# Fitting a helical minibinder to TBL1XR1

A binder at this site on TBL1XR1, an F-box-like/WD repeat-containing protein, has to satisfy a chemically mixed surface. Tyrosines and phenylalanines offer broad faces for packing, but they lie among acidic side chains and polar backbone groups that are costly to bury without a partner.

Target sequence: MCIHNEVNAIKWDPTGSLLASCSDDMTLKIWSMKQDTCVHDLQAHSKEIYTIKWSPTGPGTNNPNANLMLASASFDSTVRLWDVERGVCIHTLTRHQEPVYSVAFSPDGRHLASGSFDKCVHIWNTQTGVLVHSYRGTGGIFEVCWNATGDKVGASASDGSVCVLDLRK

Starting binder, 72 residues: LEEEVLAKLAKLPGMTVQEQMDTLQEMVKKLEKKLKEAGGDDEEIKELIRMLRKIMMQTIQEAKAQQAKKLQ

Modelled complex:
């Protein structure tokens, strides 16, 4: 159902013109509804992809001058950032030590939050791939999310804890 | 091998979410080690790993749904 759809990682881009999917063969496919074809077939990770997320950027979004990106999070403990137009991996984010269960772009697309079973939340600069902030919780991180202004990140964990990270400080 | 996996899965319902995830991750790591020792081509081990990861994904999604209800 809804939970199953997120685990299967089928996601529309912000405009509804592209569909991203991943499969058990660890590939990430991007489909064009306009061309009715698979426009990219990417060998994305060495283990299953848990989730994918589109950046809130590109034409038709609130951030139209930034390129559209896709983030993929995997049981291989990495997050990858993809330039969607070019179909290439632009960053491989390798600080996590256990499977990555959640990723979320900031509202302006300039940062990515990632949460992992290693109990860490990492905040990355999406343009450079550089780690900006880290937080270590008490349980495996199941979900990360940004507030509307992009200055706080919420995280929920396997032990029932919830925390809010204030990035201005 | 499959019987040992199924026996451990039967014990999960009595555990906390953290304990379930720890147990599932340990089982996957053991199977990954066995797969590497088998040269990477054992389809039974691959299928067991895939099944366990789907169970882990479902466990996380159920925990998220339960946390959302508590926030109401």
């Amino acid at each position: 159902m809804c939970i199953h759809n997120e685990v299967n990682a089928i996601k529309w881009d912000p405009t509804g013109s592209l569909l991203a999917s991943c499969s058990d063969d660890m590939t990430l496919k991007i489909w064009s509804m306009k061309q009715d074809t698979c426009v990219h077939d990417l060998q994305a990770h060495s283990k299953e992809i848990y989730t994918i997320k589109w950046s809130p950027t590109g034409p038709g979004t609130n951030n139209p001058n930034a390129n559209l990106m896709l983030a993929s999070a995997s049981f291989d403990s990495t997050v990858r950032l993809w330039d969607v137009e070019r179909g290439v991996c632009i960053h491989t984010l390798t600080r996590h030590q256990e499977p990555v269960y959640s990723v979320a772009f900031s509202p302006d697309g300039r940062h990515l939050a990632s949460g992992s079973f290693d109990k860490c939340v990492h905040i990355w600069n999406t343009q450079t791939g550089v780690l900006v902030h880290s937080y270590r919780g008490t349980g495996g991180i199941f979900e990360v999310c940004w507030n509307a202004t992009g200055d706080k990140v919420g995280a929920s964990a396997s032990d029932g804890s919830v925390c809010v990270l204030d990035l201005r400080k | 091998l499959e019987e040992e996996v199924l026996a451990k899965l039967a014990k999960l319902p009595g555990m906390t979410v953290q304990e379930q995830m720890d147990t599932l991750q340990e089982m996957v790591k053991k199977l990954e080690k066995k797969l590497k020792e088998a040269g990477g081509d054992d389809e039974e081990i691959k299928e067991l790993i895939r099944m366990l990861r789907k169970i882990m994904m479902q466990t996380i999604q159920e925990a998220k749904a339960q946390q959302a209800k508590k926030l109401q």

The structures here are predictions, and every outcome is deduced from them without any measurement.

The binder begins with helices 2 and 3 against the target. Each step mutates the parent sequence, meaning the best design so far, and is compared with it.

## Step 1: M21W, R50F, R53N and A63G

Together these mutations are predicted to be deleterious. In the parent, M21 lies against target Y101, F117 and F142, R50 against D24 and A63 against F142, while R53 forms a salt bridge with target E48. The mutant cannot be placed reliably. Tryptophan may crowd the rings and glycine may loosen helix 3, but the effects cannot be separated.

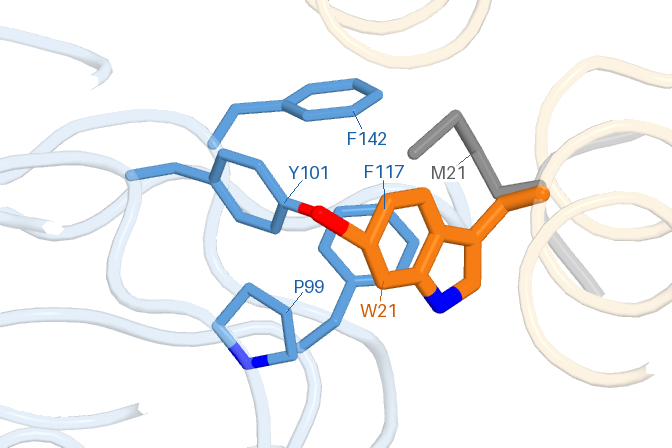
M21W beside target Y101, F117 and F142, with the old side chain gray, the new one orange and target residues blue. Each close-up shows one of several predicted models, with close polar atoms joined by dashes; the discussion ignores those that don't recur across predictions.

## Step 2: Q61P

Q61P is expected to hurt. Binder Q61 hydrogen-bonds to target Y50 from helix 3. Proline lacks both that side-chain amide and the backbone NH a helix relies on, which may be why no dependable pose emerges.

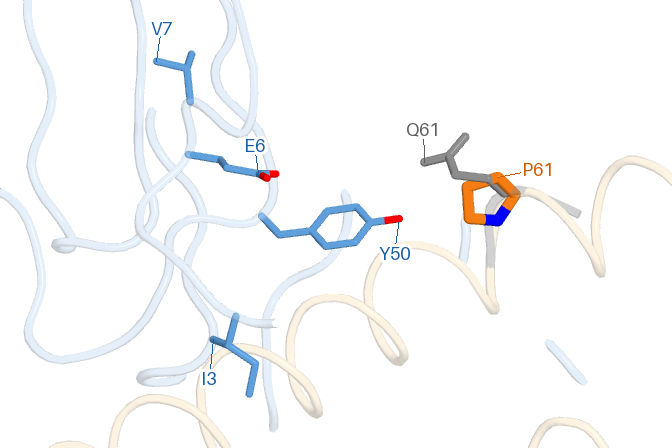
Q61P near target E6, V7 and Y50.

## Step 3: E32Y

The E32Y mutant is predicted to bind worse. On helix 2, E32 makes a salt bridge with target K47, which a neutral tyrosine cannot reproduce. The new pose is uncertain, but this single mutation suggests that the charge pair matters.

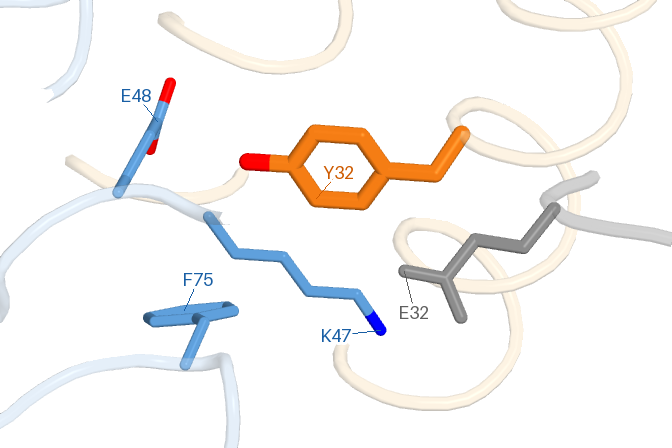
E32Y with target K47, E48 and F75.

## Step 4: E32R, R50T, R53Q and K64L

This combination is inferior by the score. It puts a positive charge where binder E32 pairs with target K47 and removes the arginines facing target D24 and E48. It also replaces K64, which hydrogen-bonds to the backbone of target F142. Any of these could contribute, and the modelled complex is too uncertain to say which.

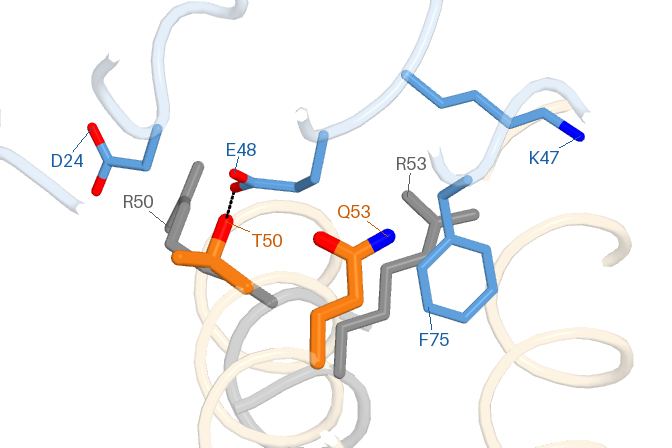
R53Q and R50T near target D24, K47, E48 and F75.

## Step 5: I60T and Q61G

The pair is predicted to be deleterious. Binder I60 nestles among target Y50, Y101 and F142, and threonine offers those rings less hydrocarbon. Glycine next door gives up the hydrogen bond to target Y50 and favors helices poorly. With no trustworthy pose, both remain suspects.

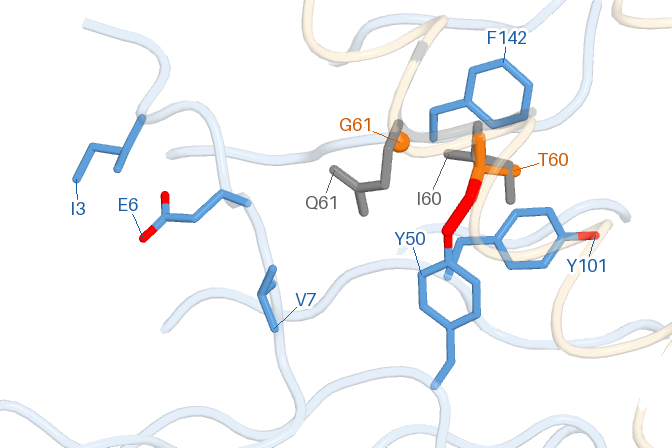
I60T and Q61G beside target Y50, Y101 and F142.

## Step 6: K29Y, R50Y, R53M and K64N

These mutations are expected to hurt, and the binder's placement becomes doubtful. Each removes a positive charge near a target carboxylate: binder K29 pairs with E98, R53 pairs with E48, R50 touches D24 and K64 touches E143. Lost charge complementarity is a plausible shared cause.

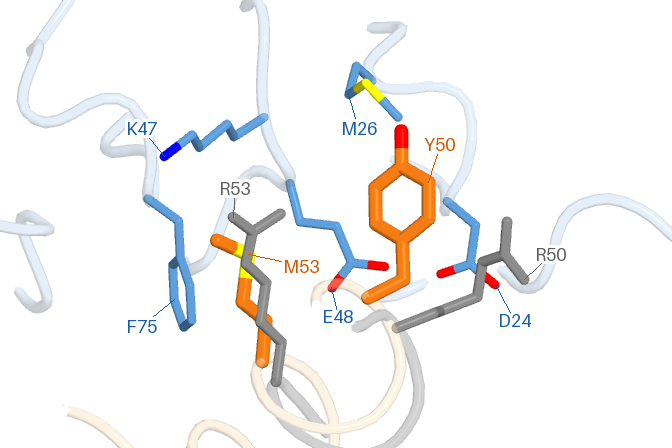
R53M and R50Y with target D24, K47, E48 and F75.

## Step 7: Q25R, I60V, A63L and K64R

This variant is predicted to bind worse. Binder Q25 hydrogen-bonds to target E98 and rests on P99 and F117, while I60, A63 and K64 all meet target F142. Shrinking one of those neighbors and enlarging the others may spoil the fit around that ring, though there is no reliable structure to confirm it.

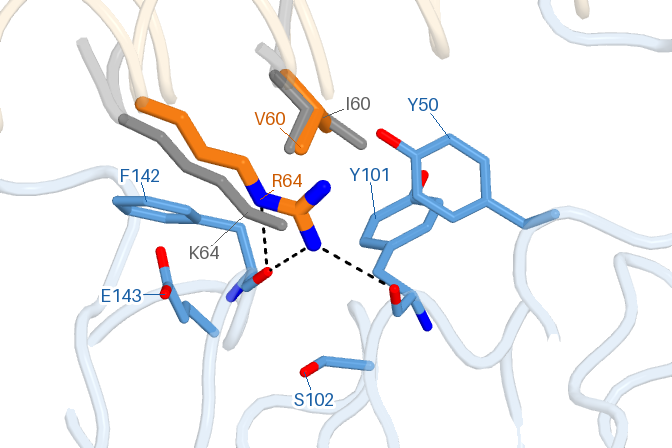
K64R and I60V near target Y50, Y101, F142 and E143.

## Step 8: Q18T and K64H

The double mutant is inferior by the score and has no convincing pose. In the parent, Q18 hydrogen-bonds to target S158 and K64 reaches the backbone of target F142. Both replacements are shorter and may fall short of those partners.

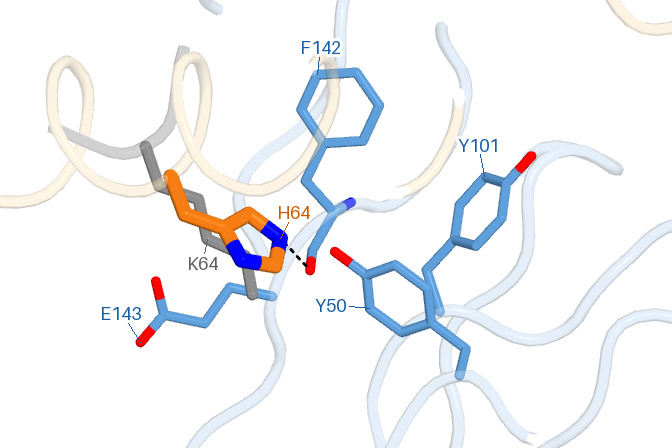
K64H beside target Y101, F142 and E143.

## Step 9: M57R

M57R is predicted to be beneficial and enters the parent sequence. On helix 3, methionine packs against target V7, Y50 and F75. Arginine keeps the contact with Y50, touches N8 and hydrogen-bonds to the backbone of target I49 and Y50. Its aliphatic stem still serves for packing, while its guanidinium tip probably anchors the helix in a way methionine cannot.

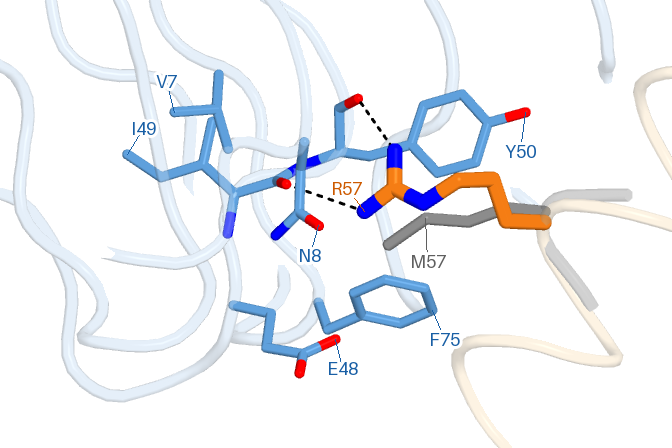
M57R with target V7, N8, I49, Y50 and F75.

## Step 10: K29H, R50K, K54E and R57E

This set is predicted to be strongly deleterious, leaving the pose unresolved. Glutamate at 57 cannot donate arginine's hydrogen bonds to the target backbone, and K54E puts an acid where the lysine grazes target E6. The binder's K29 and R50, beside target E98 and D24, change too. The charge reversals are likely culprits, but neither is tested alone.

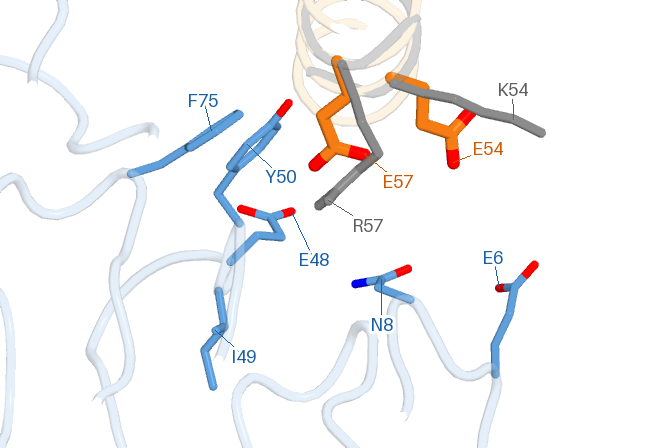
R57E and K54E near target E6, N8, I49 and Y50.

## Step 11: M21A

The M21A mutant is predicted to bind better and becomes the parent sequence. Methionine on helix 2 touches target Y101, F117 and F142, whereas alanine touches only F117. Lost contacts do not explain a gain. Perhaps the smaller residue lets the helices settle more comfortably, which would also fit the poorer result of the set containing M21W.

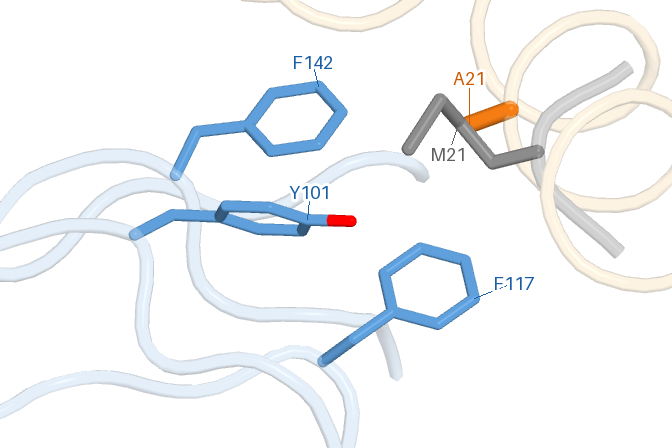
M21A facing target Y101, F117 and F142.

## Step 12: I60F

I60F is expected to hurt badly. Isoleucine sits among target Y50, Y101 and F142, and with phenylalanine the model finds no secure arrangement. A rigid ring is probably too bulky here. Threonine and valine also appear in inferior variants, albeit with other mutations, so the space may suit isoleucine's particular size and shape.

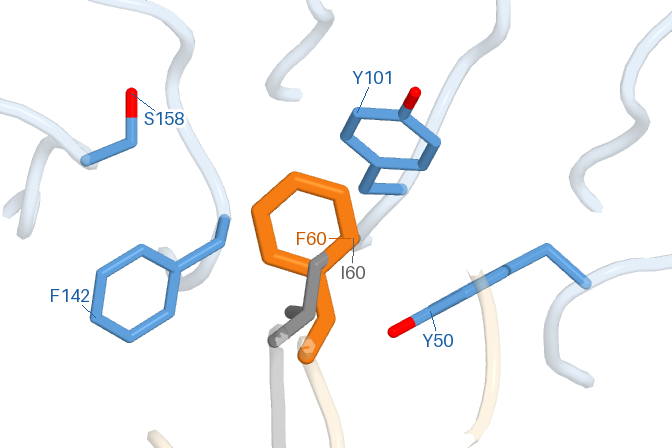
I60F among target Y50, Y101 and F142.

## Step 13: V17I, Q18E, D22N and M51E

The variant is superior by the score, and all its mutations carry forward. Binder residue 17 still packs on target F142, residue 22 still only brushes F117, and residue 51 has no lasting target contact. E18 lies against target S158 and D159, as Q18 does in the parent, but brings like charges together. These contacts leave the improvement unexplained.

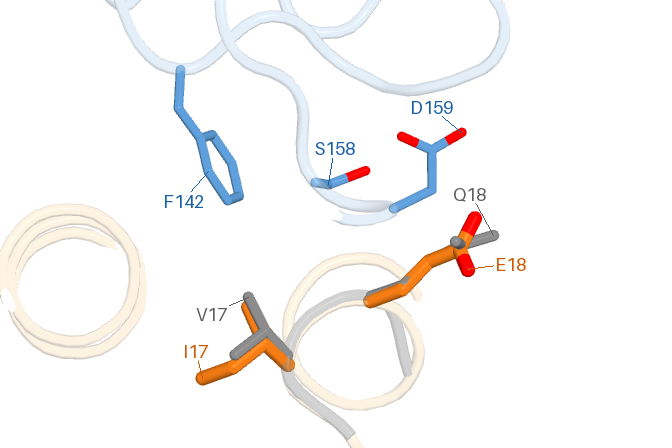
Q18E and V17I beside target F142, S158 and D159.

## Step 14: Q67M and K70R

Both mutations are kept, as the pair is predicted to be beneficial. Near the end of helix 3, Q67 hydrogen-bonds to target S156, while M67 instead packs against G160 and V162. R70 hydrogen-bonds to the backbone of target G160, where lysine has no steady contact. Binder I17 loses touch with target F142. Either new interaction, or both, may outweigh the losses.

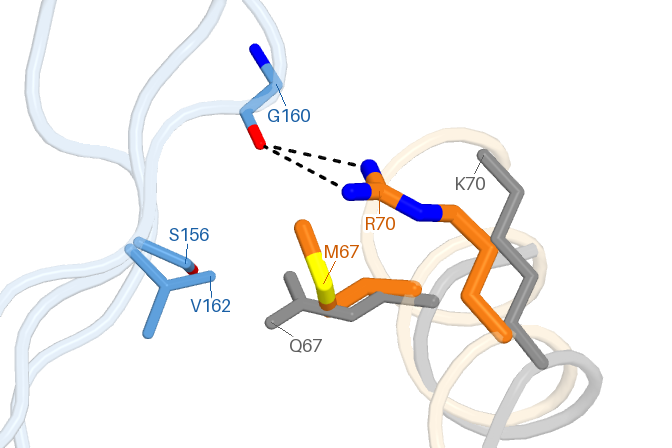
Q67M and K70R with target S156, G160 and V162.

## Step 15: R57M

The reversion R57M is predicted to bind far worse. Methionine packs on target Y50 and F75 but forfeits the hydrogen bonds to the I49 and Y50 backbone. Binder M67 also comes away from target G160 and V162. Renewed contacts from binder K54 to target D24 and from K64 to F142 do not compensate, suggesting that R57 helps position the whole helix.

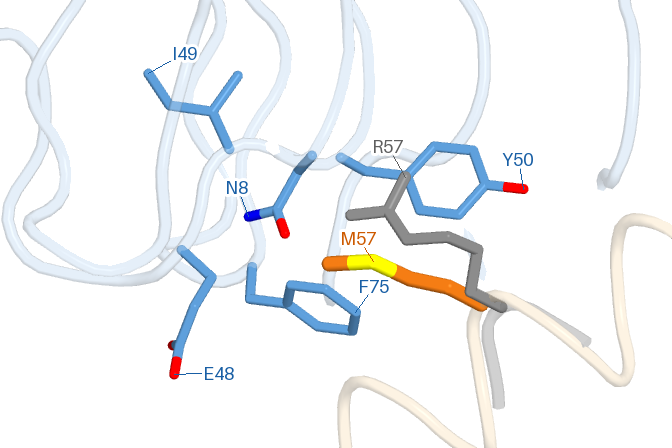
R57M near target N8, I49, Y50 and F75.

## Step 16: E51M and K64R

This pair is predicted to be neutral, so the parent sequence stands. Binder residue 51 has no stable target contact in either form. R64 keeps lysine's packing on target E143 and adds hydrogen bonds to the backbone of Y101 and F142, and binder I17 regains target F142. The extra contacts bring no clear net gain, though E51M could be masking one.

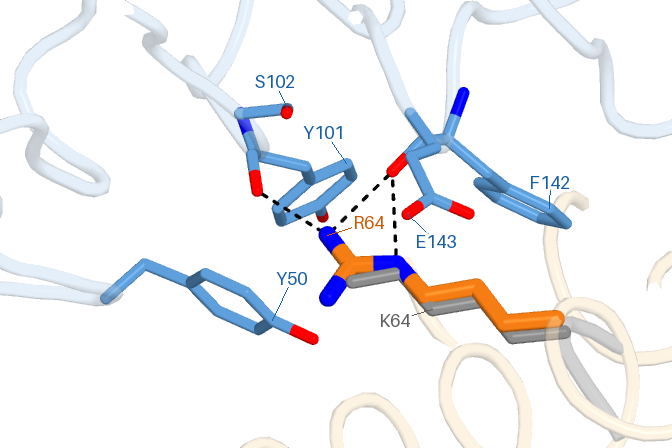
K64R beside target Y101, F142 and E143.

## The final design

The best design comes from step 14 and carries V17I, Q18E, M21A, D22N, M51E, M57R, Q67M and K70R. It is far superior to the start by the score, and its interface is predicted with confidence.

Final sequence: LEEEVLAKLAKLPGMTIEEQANTLQEMVKKLEKKLKEAGGDDEEIKELIRELRKIMRQTIQEAKAQMAKRLQ

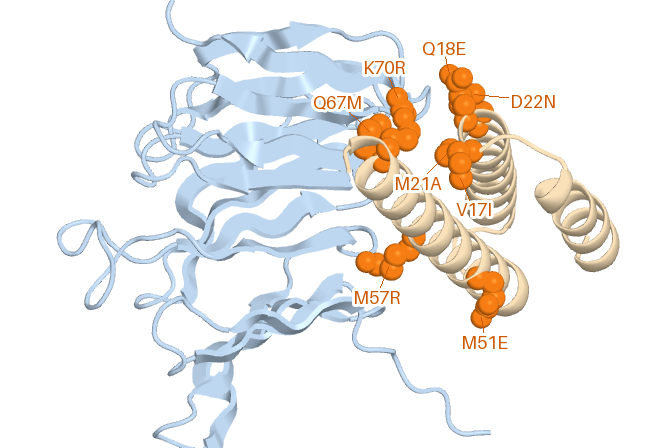
The whole final complex, with the target pale blue, the binder pale orange and side chains that differ from the start as orange spheres.

## What this target wants

The predictions most clearly favor arginine at binder position 57, packing on target Y50 and hydrogen-bonding to the backbone there. Beside it they favor isoleucine at 60, among target Y50, Y101 and F142, and glutamine at 61, bonded to Y50. At 21, against target F117, alanine is preferred to methionine. Methionine at 67 and arginine at 70 are favored as a pair, extending the interface to target G160 and V162.

Around this center, the favored design matches charges: binder E32 with target K47, K29 with E98, R53 with E48 and K54 with E6. Only position 32 among these is tested alone. Binder Q25 keeps its hydrogen bond to target E98, and position 64 appears to accept lysine or arginine against target E143.

The predictions disfavor phenylalanine at 60, proline at 61, tyrosine at 32 and methionine at 57, along with combinations that strip or reverse the binder's positive charges near the target's acids.